# Fitting a minibinder to a Bacillales NUDIX hydrolase

The surface covered by this binder belongs to a NUDIX hydrolase from Bacillales, and takes in the end of an acidic helix, a short strand and neighbouring loops. The binder, 92 residues long, starts by laying its second and fourth helices across it.

Target sequence: MDAVFTTGNGKFNFRVAGVLTADNKVLLHKAEGDPFWALPGGRVKVSEKSQDALEREMHEETGMKMKAGTILWMVENFFDYEGETFHEIGFYYRMTLISPLAKEVSFNGIETGRKLIYRWFPIEQLDDIDVKPAFLRTALGSLPEQPGHIVIDDR

Starting binder: GLRKKFGRLDPAERAQLNPEEEPEYRAAEEARRMIRELRQLLAMGPEADFGEIRSLLAALREEIPFTAPEDQAFYRGHLEQFERQFAELEAQ

Predicted complex (target, then binder):
Amino acid sequence: MDAVFTTGNGKFNFRVAGVLTADNKVLLHKAEGDPFWALPGGRVKVSEKSQDALEREMHEETGMKMKAGTILWMVENFFDYEGETFHEIGFYYRMTLISPLAKEVSFNGIETGRKLIYRWFPIEQLDDIDVKPAFLRTALGSLPEQPGHIVIDDR
Amino acid sequence: GLRKKFGRLDPAERAQLNPEEEPEYRAAEEARRMIRELRQLLAMGPEADFGEIRSLLAALREEIPFTAPEDQAFYRGHLEQFERQFAELEAQ
């Protein structure tokens, strides 16, 4: 069961996301039809460790095997999306690829519920890309040595 | 306990309580497993076992009709992409 619930004040969820780099590119994803890209990841299940959730979500969605490493950011993210108001807690991790690196720059996610598109972007070109949360546009070029706490209110 | 309660339900009621035992759920799990394997094999390029790729492509094609009707076009899209990738790889 996902760590998600809805109240009269909005929808709460606990999300993990990760930074996977290869050949000076970073992997991002977006839902079909959305104007913006985000770090790949998904919801944490109740009683699931967040690093395990990230590794599980990435394998389920992409087929890639990877290791979740150090936490980079703990994010409180308040935003409106598809007619709902979200209160999201996000743990963003460094990731390391274990499986072979595919040659495709872009590929589709595996789950049927939400159609996700995955794409590798050159890190130096992120200024031209609509990435959410917006701080990532700059931060992905210089990952922190110490965990950061970030609060974002885009309502 | 819970087994006794489930044992008193008709098969349809038991399936609703245990959706992971439904044939369409199992077929979807199997299709996704094969898609993940195919993606990894094709990522290996010329060093992949082409026989294994062919076997998985055939198996995925056979499994898709057992998945939920509303999902079959999605899985077939993956299959068709893999078939194009493999044809390209074979031509090398």

The binder's second helix meets the target around Glu60, Thr62, Pro100 and Ile110, while its fourth follows the target from Glu104 to Lys115. All structures and outcomes here are computed, and none is measured. Each round mutates the binder and compares the result with the baseline, the best design so far.

## 1. Ala43Ser

For Ala43Ser, the model expects binding to fall sharply. The binder's Ala43 rests against target Pro100 and Ala102, and the serine variant cannot be placed reliably. A hydroxyl may be costly in this small nonpolar patch, where it would shed water without an obvious partner. Alanine stays.

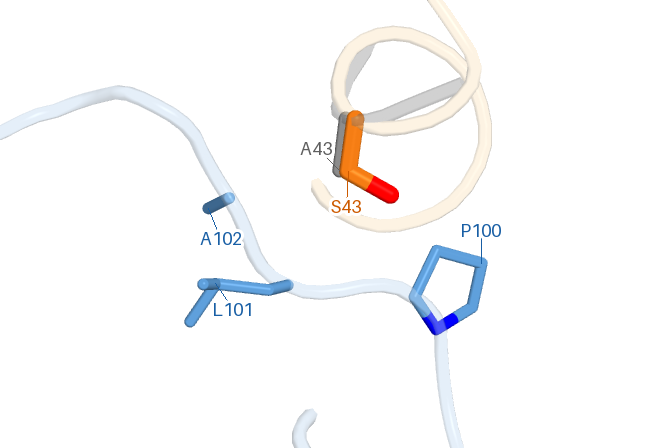
Ala43Ser beside target Pro100, Leu101 and Ala102, with the old side chain gray, the new one orange and target residues blue. Here and below, any dashes link polar atoms that lie close in one sampled model; some don't hold up in repeat predictions, and the text doesn't count them.

## 2. Tyr75Ala

Against the target, the Tyr75Ala form is predicted to perform far worse than the baseline. The binder's Tyr75 leans on target Thr112; with alanine, the binding geometry becomes uncertain. Removing the ring probably uncovers that threonine and may also loosen the binder's own packing. Tyrosine is kept.

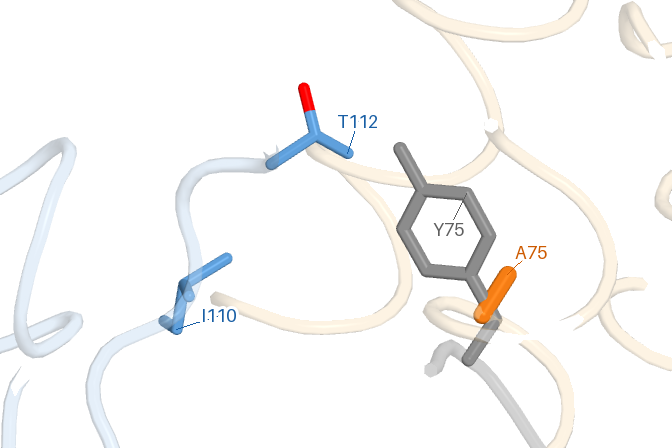
Tyr75Ala near target Ile110 and Thr112.

## 3. Arg39Asn

For binding to the target, Arg39Asn is predicted to be highly detrimental. The binder's Arg39 hydrogen-bonds to the backbone of target Thr62 and Asn108 while lying against Thr62 and Ile110. No dependable complex emerges for the variant. Asparagine can donate hydrogen bonds too, but is probably too short to bridge these separate stretches of chain, so arginine remains.

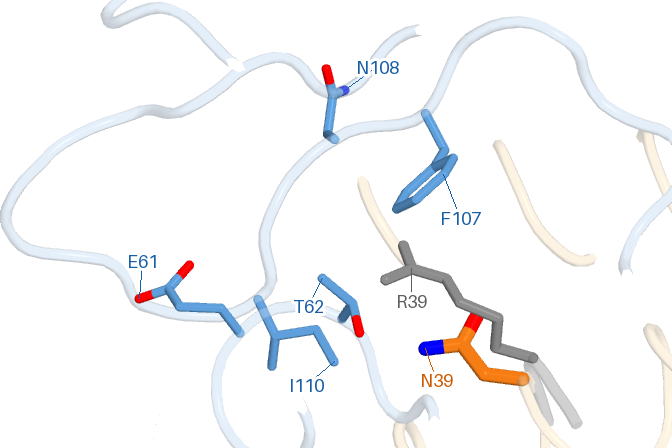
Arg39Asn laid onto the baseline pose, near target Thr62, Asn108 and Ile110.

## 4. Arg36Ile + Tyr75Leu + His78Phe

The binder bearing Arg36Ile + Tyr75Leu + His78Phe falls far below the baseline in the prediction. In the baseline, Arg36 lies across target His59, Glu60, Gly63 and Ile110 and hydrogen-bonds to the Glu60 backbone. Binder Tyr75 covers target Thr112, and binder His78 touches target Asn108 and bonds to the Gly109 backbone.

The replacement side chains cannot make hydrogen bonds, and the variant's placement is unresolved. The set is dropped, though no single mutation can be blamed.

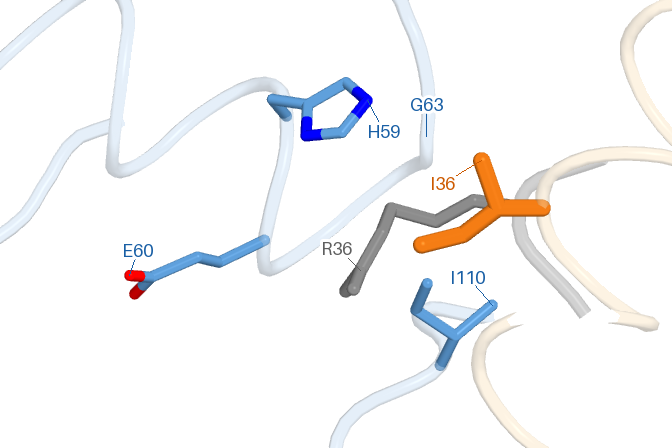
Arg36Ile near target His59, Glu60, Gly63 and Ile110.

## 5. Arg36Phe + Arg39Asn + Phe74Trp

The binder next receives Arg36Phe + Arg39Asn + Phe74Trp, and the computed outcome is a steep decline. Both arginines that bond to the target backbone are gone, and a larger ring replaces Phe74, which sits against target Ile110, Glu111, Thr112 and Lys115. The model finds no convincing fit. Arg39Asn is damaging alone, so this discarded variant says little about its companions.

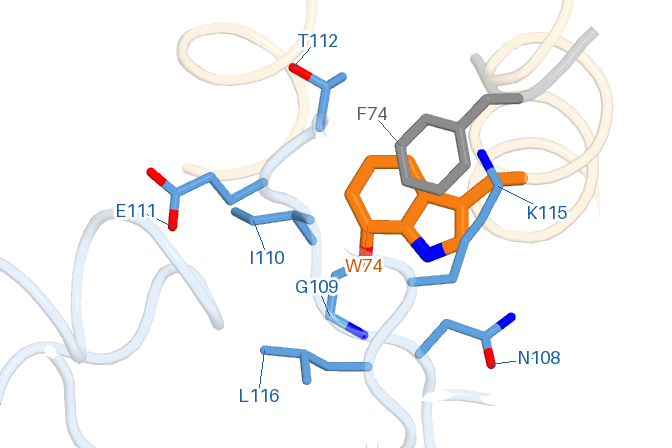
Phe74Trp beside target Ile110, Glu111, Thr112 and Lys115.

## 6. Arg36Asn + Arg39Glu + Tyr75Arg

Relative to the baseline, Arg36Asn + Arg39Glu + Tyr75Arg is expected to make a much poorer binder. Glutamate at binder position 39 brings negative charge where arginine donates hydrogen bonds to the target backbone. Position 36 loses reach, and the ring over target Thr112 disappears. Any of these could explain why the complex is poorly defined, and none is retained.

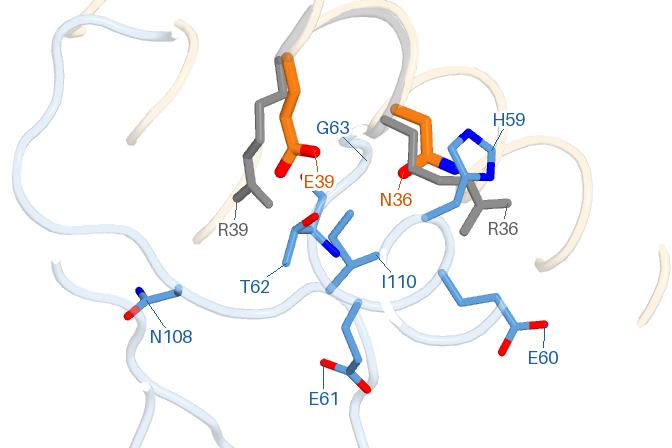
Arg39Glu and Arg36Asn laid onto the baseline pose, near target Glu60, Thr62, Asn108 and Ile110.

## 7. Arg36Gly + Arg39Gln + Phe74Ile

For Arg36Gly + Arg39Gln + Phe74Ile, the model expects a large drop in binding. All three original side chains touch target Ile110, and the variant has no trustworthy placement. Glycine removes a side chain and tends to weaken a helix, glutamine lacks arginine's length and charge, and isoleucine lacks a flat face. Their shares of the loss are unknown, and the baseline stands.

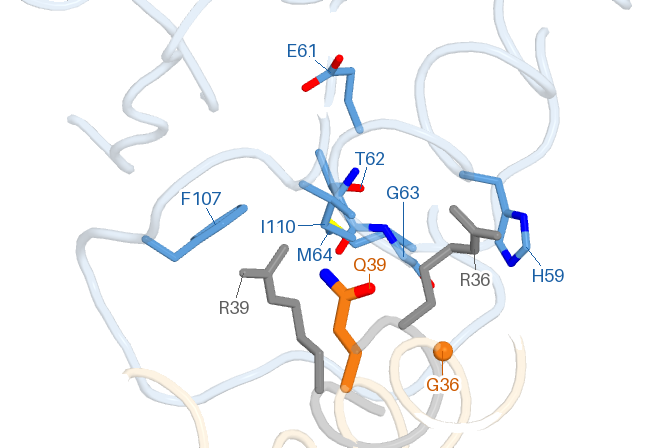
Arg39Gln and Arg36Gly laid onto the baseline pose, near target His59, Thr62, Gly63 and Ile110.

## 8. Asp71Glu

Against the target, the Asp71Glu form performs far worse than the baseline in the model. The binder's Asp71 touches target Thr112, and lengthening it by one methylene leaves the docking in doubt. The charge is unchanged, which suggests a problem of fit, although this modest contact does not explain so large an effect. Aspartate stays.

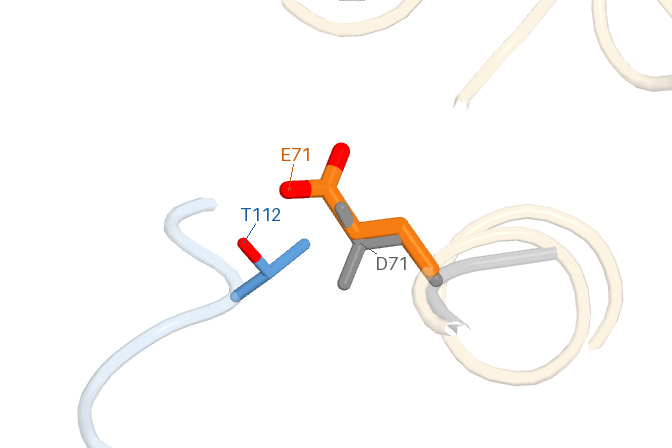
Asp71Glu laid onto the baseline pose, next to target Thr112.

## 9. Phe74Leu

For binding to the target, Phe74Leu is computed to be detrimental. The binder's phenylalanine lies along the target loop at Ile110, Glu111, Thr112 and Lys115, whereas the leucine variant has no well-supported position. Leucine is still hydrophobic but is branched, so a flat ring may suit this loop better. The mutation is set aside.

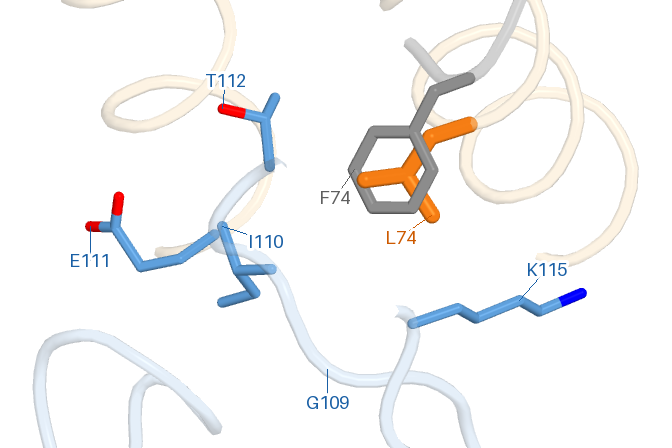
Phe74Leu against target Ile110, Glu111, Thr112 and Lys115.

## 10. Arg32Gln + Ile35Val + Arg39Asp

The binder bearing Arg32Gln + Ile35Val + Arg39Asp is predicted to underperform the baseline badly. The three original residues gather around target Ile110, and every replacement is shorter. Aspartate also cannot donate the hydrogen bonds that binder Arg39 makes. With no reliable complex, thinner packing and lost bonding cannot be told apart, and the set is rejected.

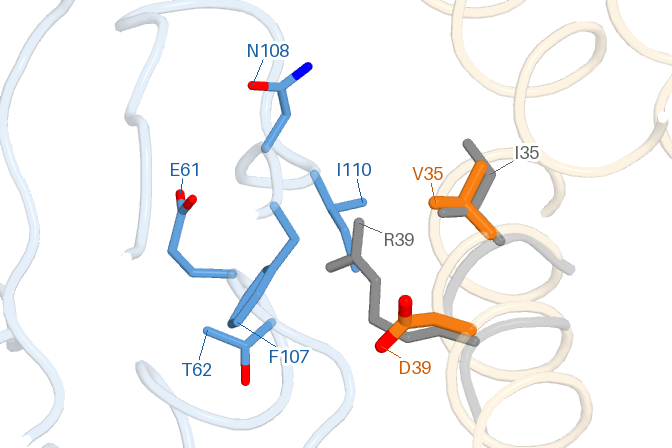
Arg39Asp and Ile35Val laid onto the baseline pose, near target Thr62, Asn108 and Ile110.

## 11. Phe74His

The mutation Phe74His is made, and the predicted outcome for binding is a large improvement. Phenylalanine only lies against the target loop, but histidine hydrogen-bonds to the backbone of target Ile110 while still touching Thr112. Elsewhere, binder His78 gains contact with target Ile110, and binder Arg36 loses its bond to the target's Glu60 backbone.

Histidine keeps the flat ring that leucine lacks and adds polar nitrogens, a likely advantage beside exposed backbone. This design becomes the baseline.

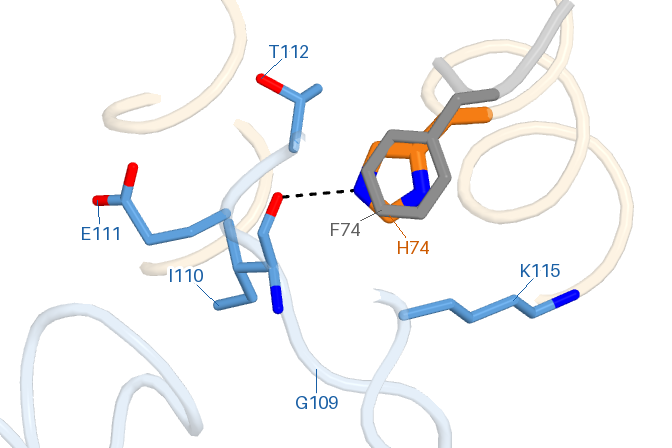
Phe74His beside target Gly109, Ile110, Glu111 and Thr112.

## 12. Ile35Thr + Asp71Ser + Tyr75Glu

Relative to the new baseline, Ile35Thr + Asp71Ser + Tyr75Glu gives a far poorer binder by prediction. Threonine puts a hydroxyl where binder Ile35 meets target Ile110, and the other mutations alter residues resting on target Thr112. The model cannot settle on a complex. Lost nonpolar cover is a plausible cause, though the effects are inseparable, and none is carried forward.

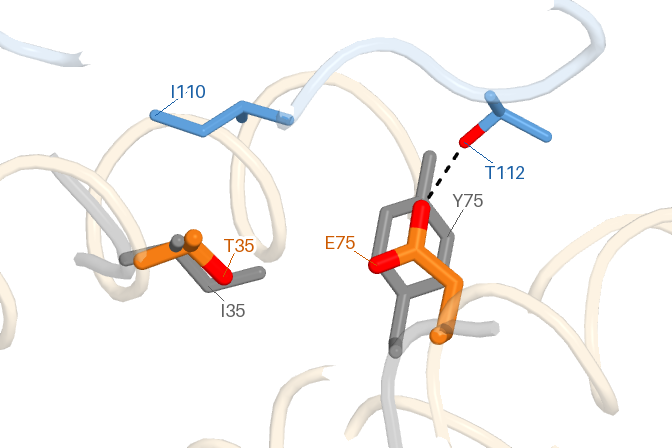
Tyr75Glu and Ile35Thr near target Ile110 and Thr112.

## 13. Arg32Ser + Arg36Met + Ala43Gly

For Arg32Ser + Arg36Met + Ala43Gly, the model expects binding to fall steeply. In this baseline, binder Arg32 touches target Ile110 and forms a salt bridge with Glu111; serine only grazes Ile110. Binder Met36 preserves arginine's contacts with target His59, Gly63 and Ile110 and adds Glu60, but carries no charge. Binder Gly43 merely brushes target Pro100, Leu101 and Ala102.

The lost salt bridge and looser packing may both contribute. The baseline is unchanged.

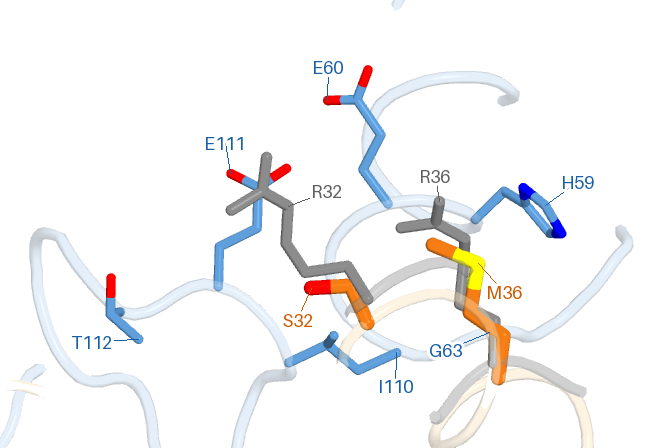
Arg36Met and Arg32Ser near target His59, Glu60, Ile110 and Glu111.

## 14. Lys5Met + Phe6Gln + Pro23Ala

Against the target, the Lys5Met + Phe6Gln + Pro23Ala form is expected to perform better than the baseline. None of the original residues touches the target consistently. Binder Met5 and Gln6 now skim target Gly113, while Ala23, in the second helix, stays clear.

The binder also shifts on the surface. Its Arg8 forms a salt bridge with target Glu57 and touches Glu60, though it comes near the like-charged Arg56. Binder Arg39 loses contact with target Phe107, as does binder His78 with target Ile110. The gain may come from recruiting the binder's N-terminal loop, but no one mutation can be credited. All three are kept.

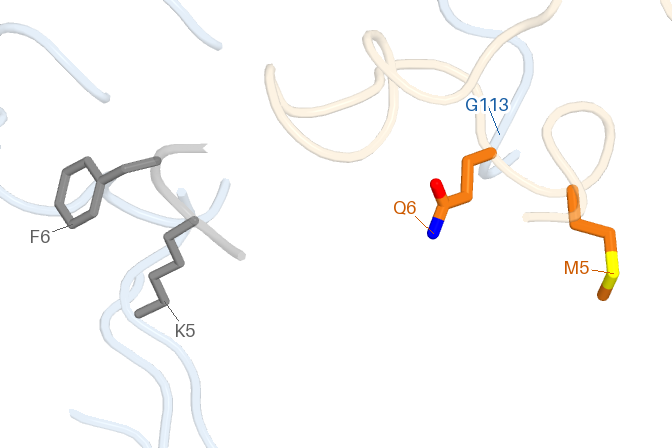
Phe6Gln and Lys5Met near target Gly113, with the earlier binder laid onto the new pose.

## 15. His78Phe

For binding to the target, His78Phe is predicted to be beneficial. The binder's histidine touches target Asn108 and hydrogen-bonds to the Gly109 backbone. Phenylalanine gives up that bond but lies against Asn108, Gly109 and Ile110, and the broader nonpolar contact apparently outweighs the loss.

The mutation joins the baseline. It also appears in round 4, with other mutations and on an earlier design, which shows how a rejected set can hide a useful member.

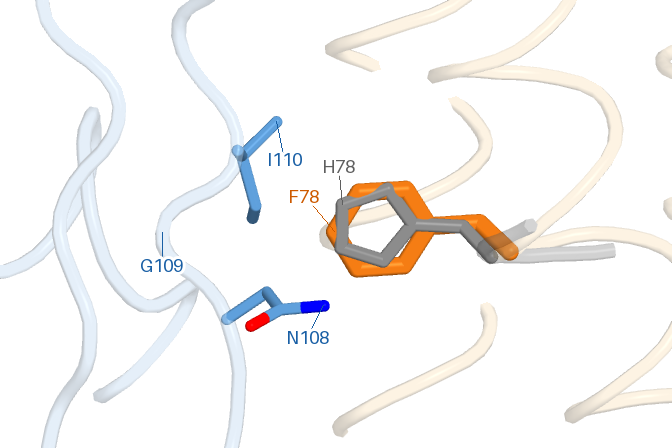
His78Phe against target Asn108, Gly109 and Ile110.

## 16. Leu2Ser + Ala28Gly + Pro46Ser

The binder bearing Leu2Ser + Ala28Gly + Pro46Ser outperforms the baseline in the prediction. None of these positions, two in loops and one in the second helix, holds a lasting target contact before or after. Elsewhere, salt bridges appear from binder Arg8 to target Glu61 and from binder Arg36 to target Glu111. Binder Gln81 hydrogen-bonds to target Glu104, while Arg8 stops packing against target Glu60.

The effect is presumably indirect, perhaps a change in how the binder settles. The set is carried forward whole.

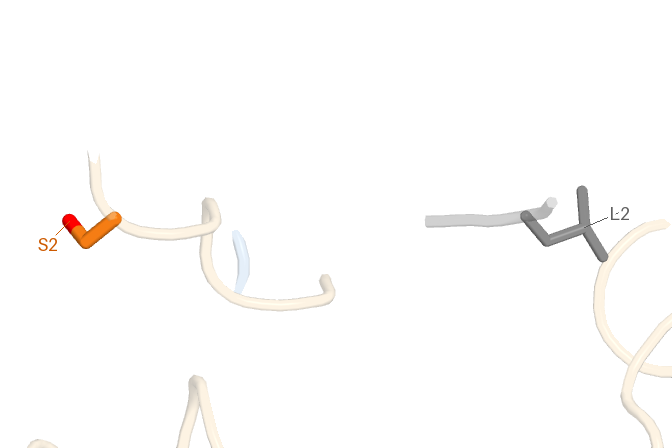
Leu2Ser, with the earlier binder laid onto the new pose and no target residue close enough to draw.

## 17. Gln6Asn

The binder now receives Gln6Asn, and the computed outcome is essentially no change. In the baseline, the backbone of binder Gln6 hydrogen-bonds to target Thr112 and to the Gly113 backbone; asparagine instead rests on target Glu111. Binder Met5 gains a backbone bond with target Arg114. Binder Arg3 forms a salt bridge with target Glu84 but nears the positive Lys11, and binder Arg8 loses its bridge to target Glu61.

The loop seems to exchange one set of contacts for a comparable one. Glutamine stays.

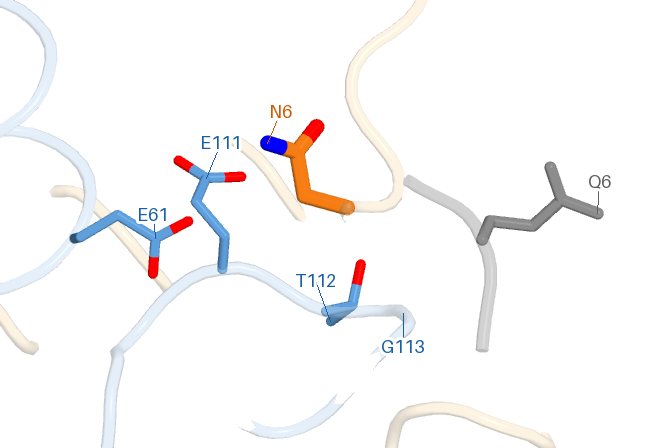
Gln6Asn near target Glu111, Thr112 and Gly113, with the earlier binder laid onto the new pose.

## 18. Met5Leu + Tyr75Gln + Phe78Tyr

Relative to the baseline, Met5Leu + Tyr75Gln + Phe78Tyr is predicted to make a much weaker binder. Binder Met5 and Tyr75 both rest on target Thr112, and binder Phe78 on target Asn108 and Ile110. The variant's placement is unreliable. Losing the ring at position 75 is a likely contributor, given round 2, but the branched leucine and added hydroxyl are not tested separately. The set is dropped.

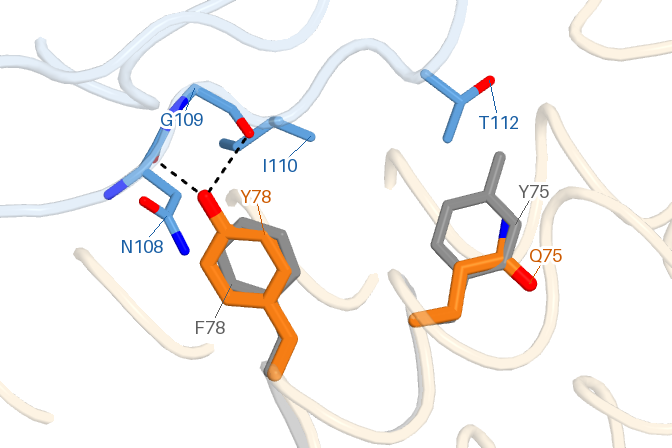
Phe78Tyr and Tyr75Gln near target Asn108, Ile110 and Thr112.

## The resulting design

The best design comes from round 16 and carries Leu2Ser + Lys5Met + Phe6Gln + Pro23Ala + Ala28Gly + Pro46Ser + Phe74His + His78Phe. It is predicted to bind far better than the starting design, with a confidently modelled interface.

Final binder: GSRKMQGRLDPAERAQLNPEEEAEYRAGEEARRMIRELRQLLAMGSEADFGEIRSLLAALREEIPFTAPEDQAHYRGFLEQFERQFAELEAQ

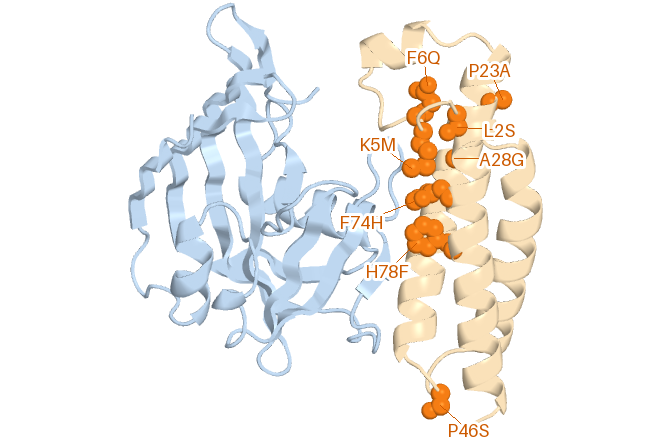
The whole complex, with the target pale blue, the binder pale orange and side chains that differ from the start as orange spheres.

## What this target wants from a binder

The predictions favor close cover of the target's Ile110 and Thr112, together with hydrogen bonds to exposed backbone. On the binder, the clearest preferences are for long, donating Arg39, small nonpolar Ala43, short Asp71, a polar histidine ring at 74, and larger aromatic rings at Tyr75 and Phe78.

Evidence from combined mutations also favors keeping binder Arg32, Ile35 and Arg36 around target Ile110, with the arginines pairing with target Glu111. At the edges, the modelled complex uses binder Arg8 against target Glu57, Glu60 and Glu61, binder Met5 and Gln6 beside target Thr112, and binder Gln81 and Gln85 against target Glu104, though their individual worth is unproven.

The predictions argue against shortening binder Arg39, adding a hydroxyl at 43, lengthening Asp71, or removing the ring at 74 or 75. They favor choosing each ring for its surroundings: polar where it can bond to the backbone of target Ile110, and nonpolar where it can lie across target Asn108 and Ile110.